Engineer: The target is thiamine monophosphate synthase from Flexistipes.

Target sequence: MKKIIFVLDFDTFKDTLFETALYAAKFDVCIWLRIKGRSGRFVFNTAYKIRKLVPQAHLILSERADIAHLCSFESVHLNAGSPPPQEIRMFFPDLTVGYSAHSKDEIRETEADYYTLSPLFYTKKNYPVAPLENTDLTGINKKIYALGGINSSNISKVKDMGFYGAAGISFVQELPRIKKFFNQP

Starting minibinder: MDYKEFLAAFYFAKKKGIKSKLLKEVYKNADDDDEKLLEKLIKFLSEKTGLSEEEAKKIYEEAYEILKKR

Analyst: All structures and binding effects discussed here come from computation, not from measurement.

Engineer: The first trial is D31Y/D34Q. The binder's loop residue Asp31 grazes the target's Arg41, while Asp34, in helix 3, rests on Ser39 and hydrogen-bonds to the backbone of Gly40. What happens?

Analyst: Predicted affinity falls sharply, and the variant cannot be placed reliably on the target. Removing acidic groups near an arginine could be costly, but neither mutation can be singled out. The starting design remains the reference.

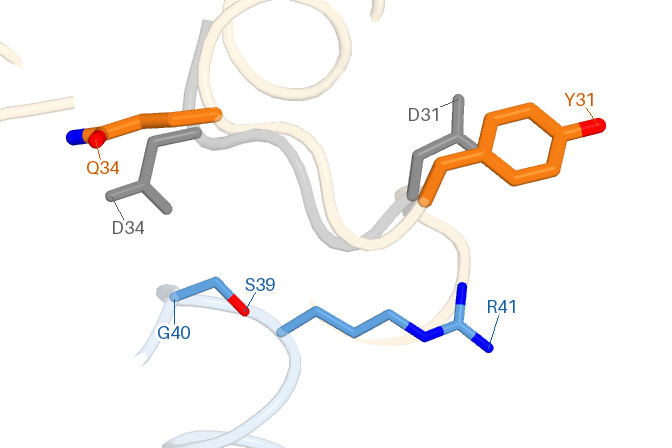
D31Y/D34Q laid onto the earlier pose near the target's Ser39, Gly40 and Arg41, with old side chains gray, new ones orange and target residues blue. Here and below, any dashes link polar atoms that lie close in one sampled model; some don't hold up in repeat predictions, and the text doesn't count them.

Engineer: What about S46A? Ser46, in the binder's helix 3, has no lasting contact with the target.

Analyst: Predicted affinity is essentially unchanged, so the reference stays. Alanine makes no steady contact either, and the hydroxyl seems dispensable.

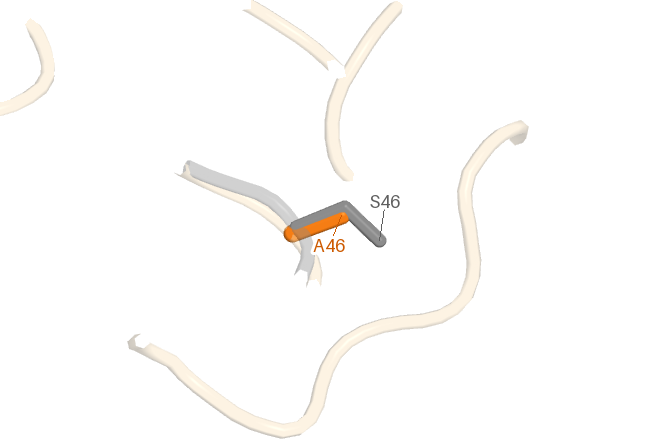
S46A, with no target residue near enough to draw.

Engineer: Next is K21L/A30L. The binder's Lys21, in helix 2, lies against the target's His69 and hydrogen-bonds to Ser72. Ala30, in a loop, bonds to Arg41 through its backbone.

Analyst: The pair is predicted to impair binding severely and is dropped. No dependable pose emerges. Leucine might crowd the loop at position 30, or the lysine's hydrogen bond might be missed; this trial cannot separate the two.

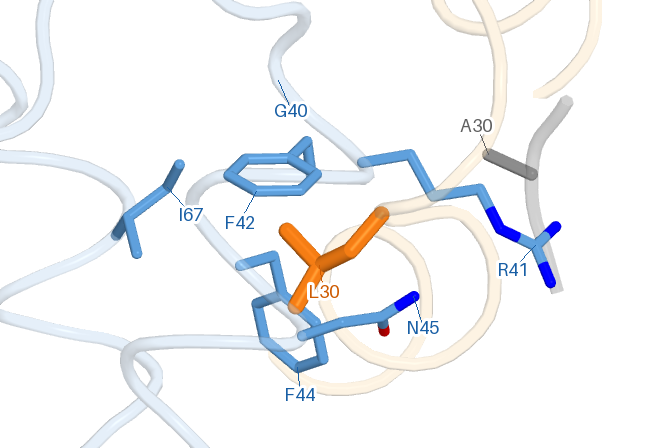
A30L laid onto the earlier pose, near the target's Arg41, Phe44 and Asn45.

Engineer: And I18L/L67A? The binder's loop residue Ile18 makes no steady target contact, and Leu67, in helix 4, sits against the target's Phe91.

Analyst: The modelled interaction gets much weaker, so neither is kept. Ala67 no longer reaches Phe91, and the binder's Arg70 leaves the target's Glu87. Lost hydrophobic cover is a plausible cause, although I18L could also disturb the binder's own fold.

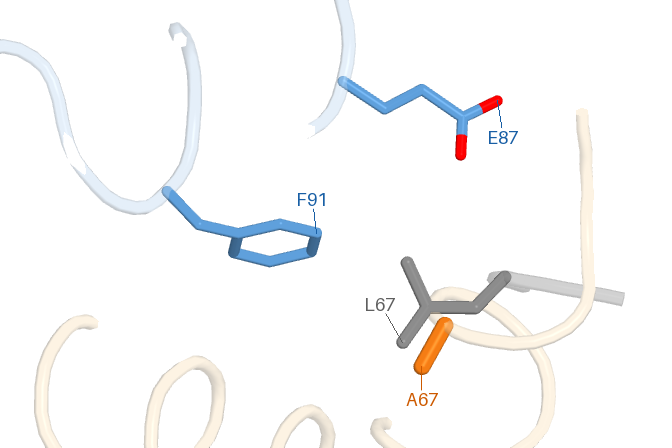
L67A beside the target's Glu87 and Phe91.

Engineer: How does K28A fare? Lys28, in the binder's helix 2, lies across the target's Phe44 and Tyr48.

Analyst: Predicted affinity holds about level, and the reference is unchanged. Alanine still touches Phe44 but gives up Tyr48, which suggests that the long side chain adds little.

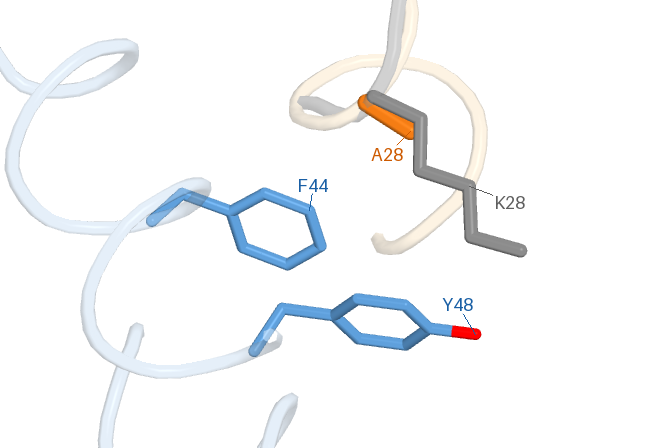
K28A with the target's Phe44 and Tyr48.

Engineer: Then K4R, in helix 1, where the binder's lysine leans on the target's Pro83.

Analyst: By the model, the variant is about as likely to bind as the reference, and it is set aside. Arg4 forms a salt bridge with the target's Glu87, but neither it nor the binder's Leu7 rests on Pro83 now. The gain and losses may cancel.

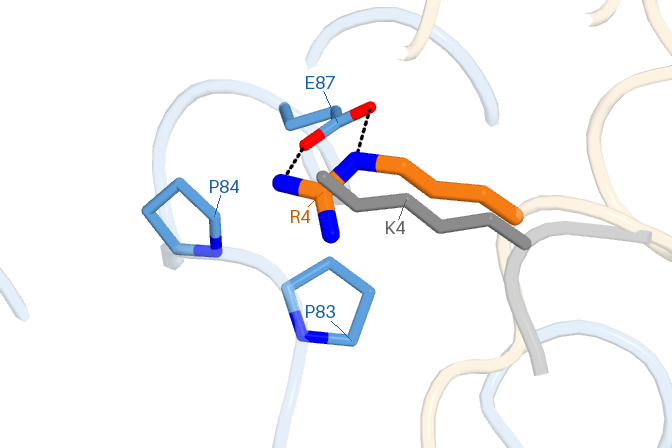
K4R near the target's Pro83, Pro84 and Glu87.

Engineer: Now K4R/K24R/D33N. Besides Lys4 on the target's Pro83, this changes the binder's Lys24, in helix 2 against Phe44 and Leu70, and Asp33, a loop residue without a steady contact.

Analyst: Predicted affinity rises, and this becomes the reference. Arg4 bridges to Glu87 while retaining Pro83. Arg24 keeps the lysine's packing and adds a hydrogen bond to the Leu70 backbone, and Asn33 brushes Ser39. Elsewhere, the binder's Asp34 pairs with the target's Arg64, while Lys21 lets go of His69 and Ser72.

Arginine can pack with its stem and hydrogen-bond with its tip, which may suit these sites. K4R alone made no difference, so the gain probably needs at least one of the other mutations.

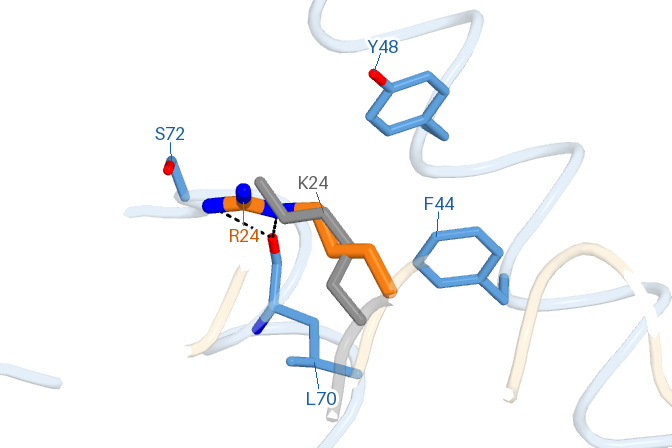
K24R among the target's Phe44, Tyr48, Leu70 and Ser72.

Engineer: What does Y27R/L67M do? The binder's Tyr27, in helix 2, nestles among the target's Phe44, Asp66, Ile67 and Leu70 and hydrogen-bonds to Asp66. Leu67 touches Phe91.

Analyst: Predicted affinity decreases steeply, and the reference stands. Arg27 makes a salt bridge with Asp66, but brings positive charge close to the target's Arg64, in a largely hydrophobic site. Met67 still meets Phe91, while helix 1 loses its hold on Pro83. Repulsion and the missing ring are likely factors, though methionine may contribute.

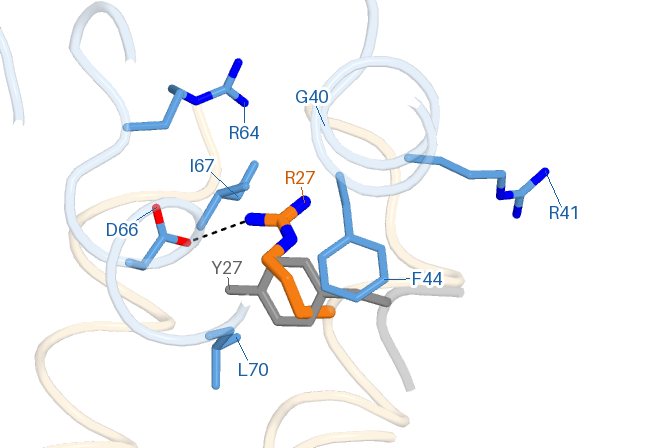
Y27R surrounded by the target's Phe44, Arg64, Asp66, Ile67 and Leu70.

Engineer: The next trial is D32E. In the reference, the binder's loop residue Asp32 hydrogen-bonds to the target's Ser39 and forms a salt bridge with Arg41.

Analyst: The variant is far less likely to bind, by the model, and is discarded. Glu32 pairs with Arg64 instead and bonds to the Gly40 backbone. The binder's Ala30 loses its bond to Arg41, and Ser20 its bond to His69. The charge is the same, so the extra length probably spoils the loop's fit.

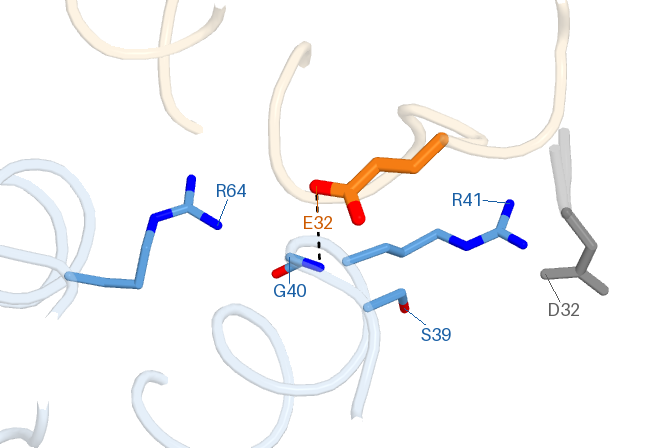
D32E, with the old binder laid onto the new pose, near the target's Ser39, Gly40, Arg41 and Arg64.

Engineer: Consider R4K/A9V/K28E. The binder's Arg4 engages the target's Pro83 and Glu87, Ala9 in helix 1 has no steady partner, and Lys28 touches Phe44.

Analyst: The modelled interaction weakens greatly, so none carries forward. Lys4 keeps Pro83 without the salt bridge, Val9 finds no partner, and Glu28 stays on Phe44. The binder's Asp32 also loses its bond to Ser39. The missing bridge may matter, but so may valine's poor fit to helices or the charge reversal at position 28.

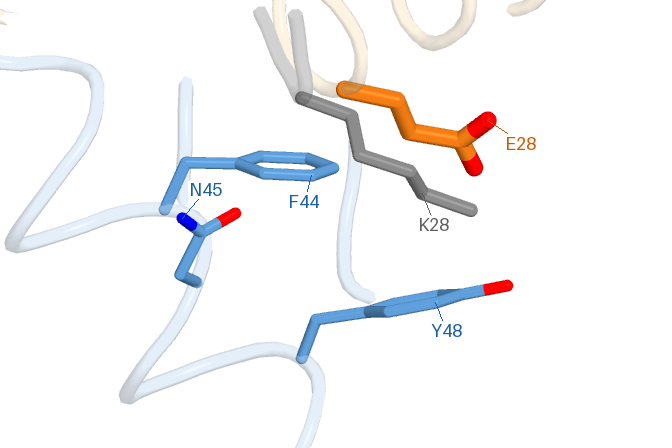
K28E near the target's Phe44, Asn45 and Tyr48.

Engineer: And F6Y/D31G? The binder's Phe6, in helix 1, only skims the target's Arg64 and Asp66, as Asp31 does Arg41.

Analyst: This is predicted to impair binding, and the reference stays. Tyr6 settles against Arg64, Gly31 still grazes Arg41, and the binder's Asp34 loses its bridge to Arg64. Glycine may loosen the loop, or tyrosine may disturb Arg64; the contacts don't settle it.

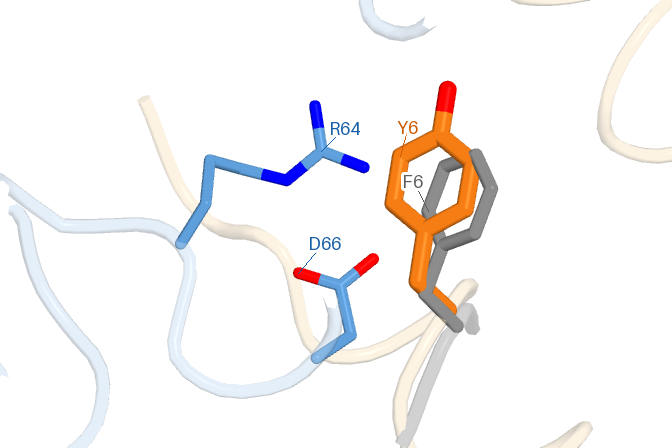
F6Y beside the target's Arg64 and Asp66.

Engineer: Next comes F10R/R24Q/K28M. The binder's Phe10, in helix 1, contacts the target's Asp66, His69, Leu70 and Phe92. Arg24 lies on Phe44 and Leu70, bonding to the latter's backbone, and Lys28 touches Phe44.

Analyst: Predicted affinity drops a long way, and all three are left behind. The binder shifts on the target. Gln24 preserves the arginine's contacts and Met28 adds Tyr48, but Arg10 trades the ring's packing for hydrogen bonds to His69 and the Phe91 backbone. That makes F10R the likeliest cause, though it isn't isolated.

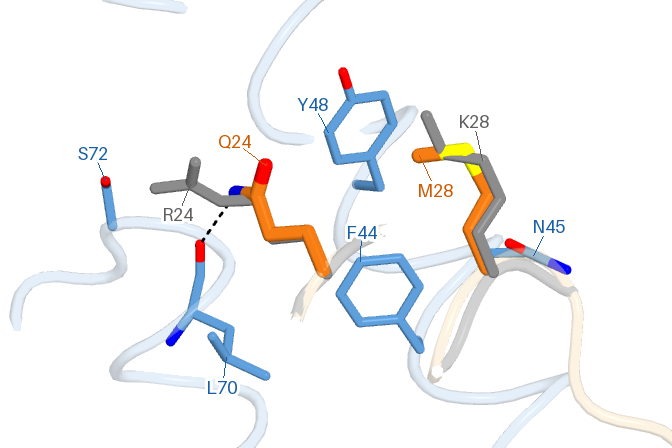
R24Q/K28M near the target's Phe44, Tyr48 and Leu70.

Engineer: What about Y3L/K28A? The binder's Tyr3, in helix 1, rests on the target's Arg64, and Lys28 on Phe44.

Analyst: The modelled interaction gets stronger, making this the reference. Leu3 touches both Arg64 and Pro83, although the binder's Leu7 slips off Pro83 and Ile88. Ala28 keeps Phe44, and its backbone bonds to Asn45. Leucine may fit better between the arginine's stem and the proline ring. K28A alone was neutral, which points toward Y3L, but that was in a different background.

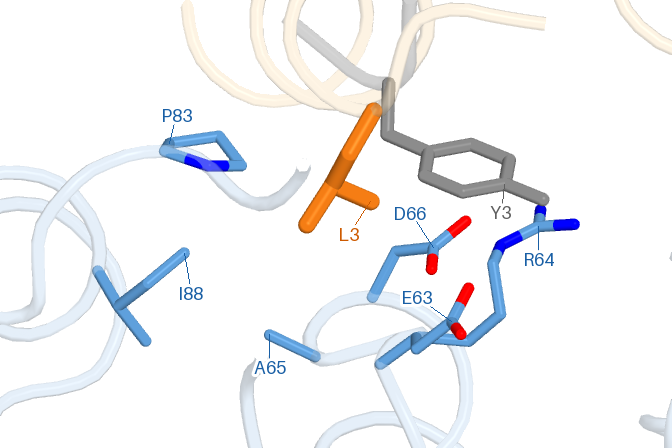
Y3L among the target's Arg64, Asp66, Pro83 and Ile88.

Engineer: Now K21L by itself. In this reference, the binder's Lys21 has no stable target contact.

Analyst: Predicted affinity increases, and the mutation joins the reference. Leu21 packs against the target's Leu70, and the binder's Phe10 regains Phe91, while the Ala28 bond to Asn45 and the Asp34 bridge to Arg64 disappear. Replacing an idle charge probably extends the hydrophobic patch. This casts suspicion on A30L in the earlier pairing, although Lys21 still had partners then.

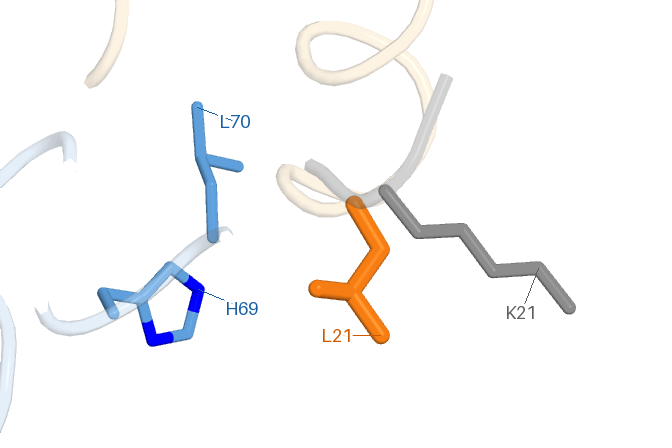
K21L next to the target's His69 and Leu70.

Engineer: How does A28L/L67Y do? The binder's Ala28 touches the target's Phe44, and Leu67 touches Phe91.

Analyst: The pair is predicted to impair binding heavily and is not kept. Leu28 reaches Tyr48 as well as Phe44, Tyr67 stays on Phe91, and the binder's Leu37 loses the target's Gly40. Added bulk may strain the fit, but these contacts hardly explain so large a fall.

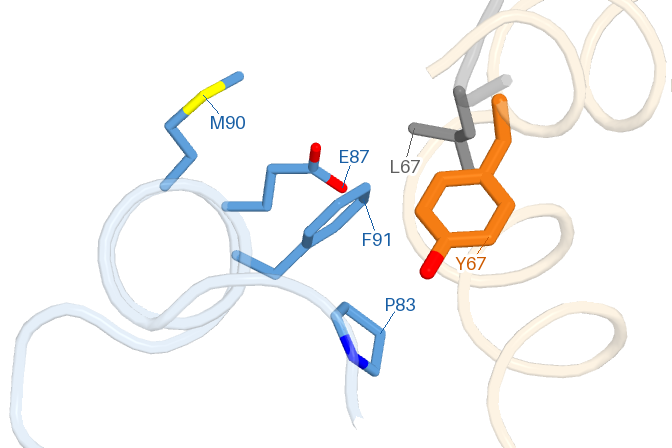
L67Y near the target's Glu87, Met90 and Phe91.

Engineer: And D31E, where the binder's aspartate just brushes the target's Arg41?

Analyst: Predicted affinity stays much the same, as does the reference. Glutamate grazes Arg41 too. Unlike position 32, this site seems to tolerate a longer acid, perhaps because it is only loosely engaged.

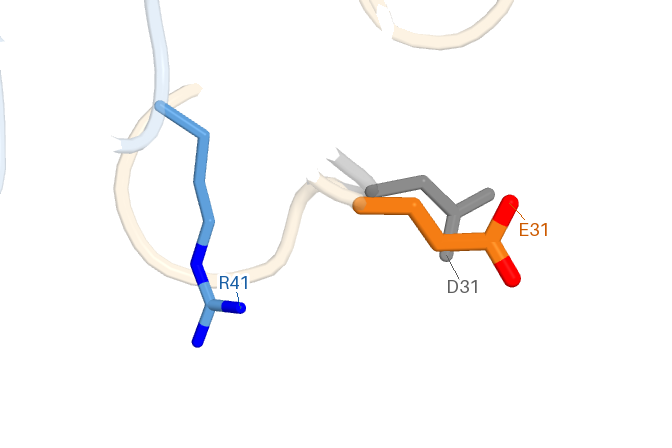
D31E beside the target's Arg41.

Engineer: Which design comes out best overall?

Analyst: The one carrying Y3L/K4R/K21L/K24R/K28A/D33N. Its modelled interface is confident, and its predicted affinity is far above the start's.

Final sequence: MDLREFLAAFYFAKKKGIKSLLLREVYANADDNDEKLLEKLIKFLSEKTGLSEEEAKKIYEEAYEILKKR

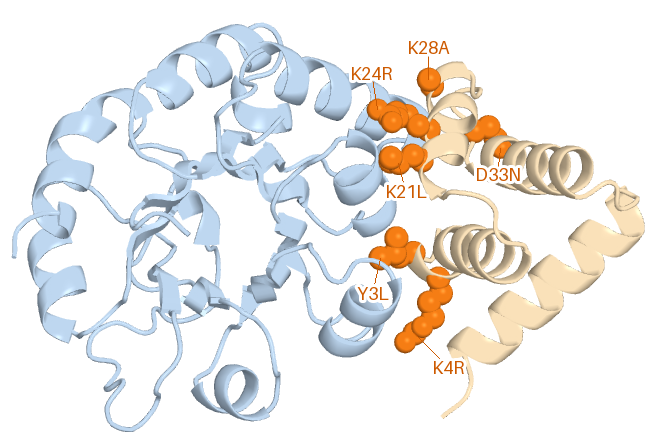
The final complex, with the target pale blue, the binder pale orange and side chains that differ from the start as orange spheres.

Engineer: So what does this target want from a binder?

Analyst: The predictions favor hydrophobic cover for the target's Phe44, Ile67, Leu70, Phe91 and Phe92. The binder supplies it with aromatic rings at positions 10, 11 and 27 and leucines at 7, 21 and 67, with Tyr27 also hydrogen-bonding to Asp66. Leu3 covers the target's Arg64 and Pro83, and alanine suffices at 28.

Around that patch, they favor well-placed polar groups on the binder: Arg4 toward Glu87, Ser20 toward His69, Asp34 toward the Gly40 backbone, and the short Asp32 and the Ala30 backbone toward Arg41. Arg24 belongs to a favorable combination, though its backbone bond to Leu70 does not persist.

The clearest thing to avoid is lengthening Asp32. Arginine at 10 or 27, leucine at 30 and replacements for Leu67 also look unfavorable, though each appears only alongside other mutations. A new salt bridge is not enough to raise predicted affinity when packing or existing bonds are lost with it.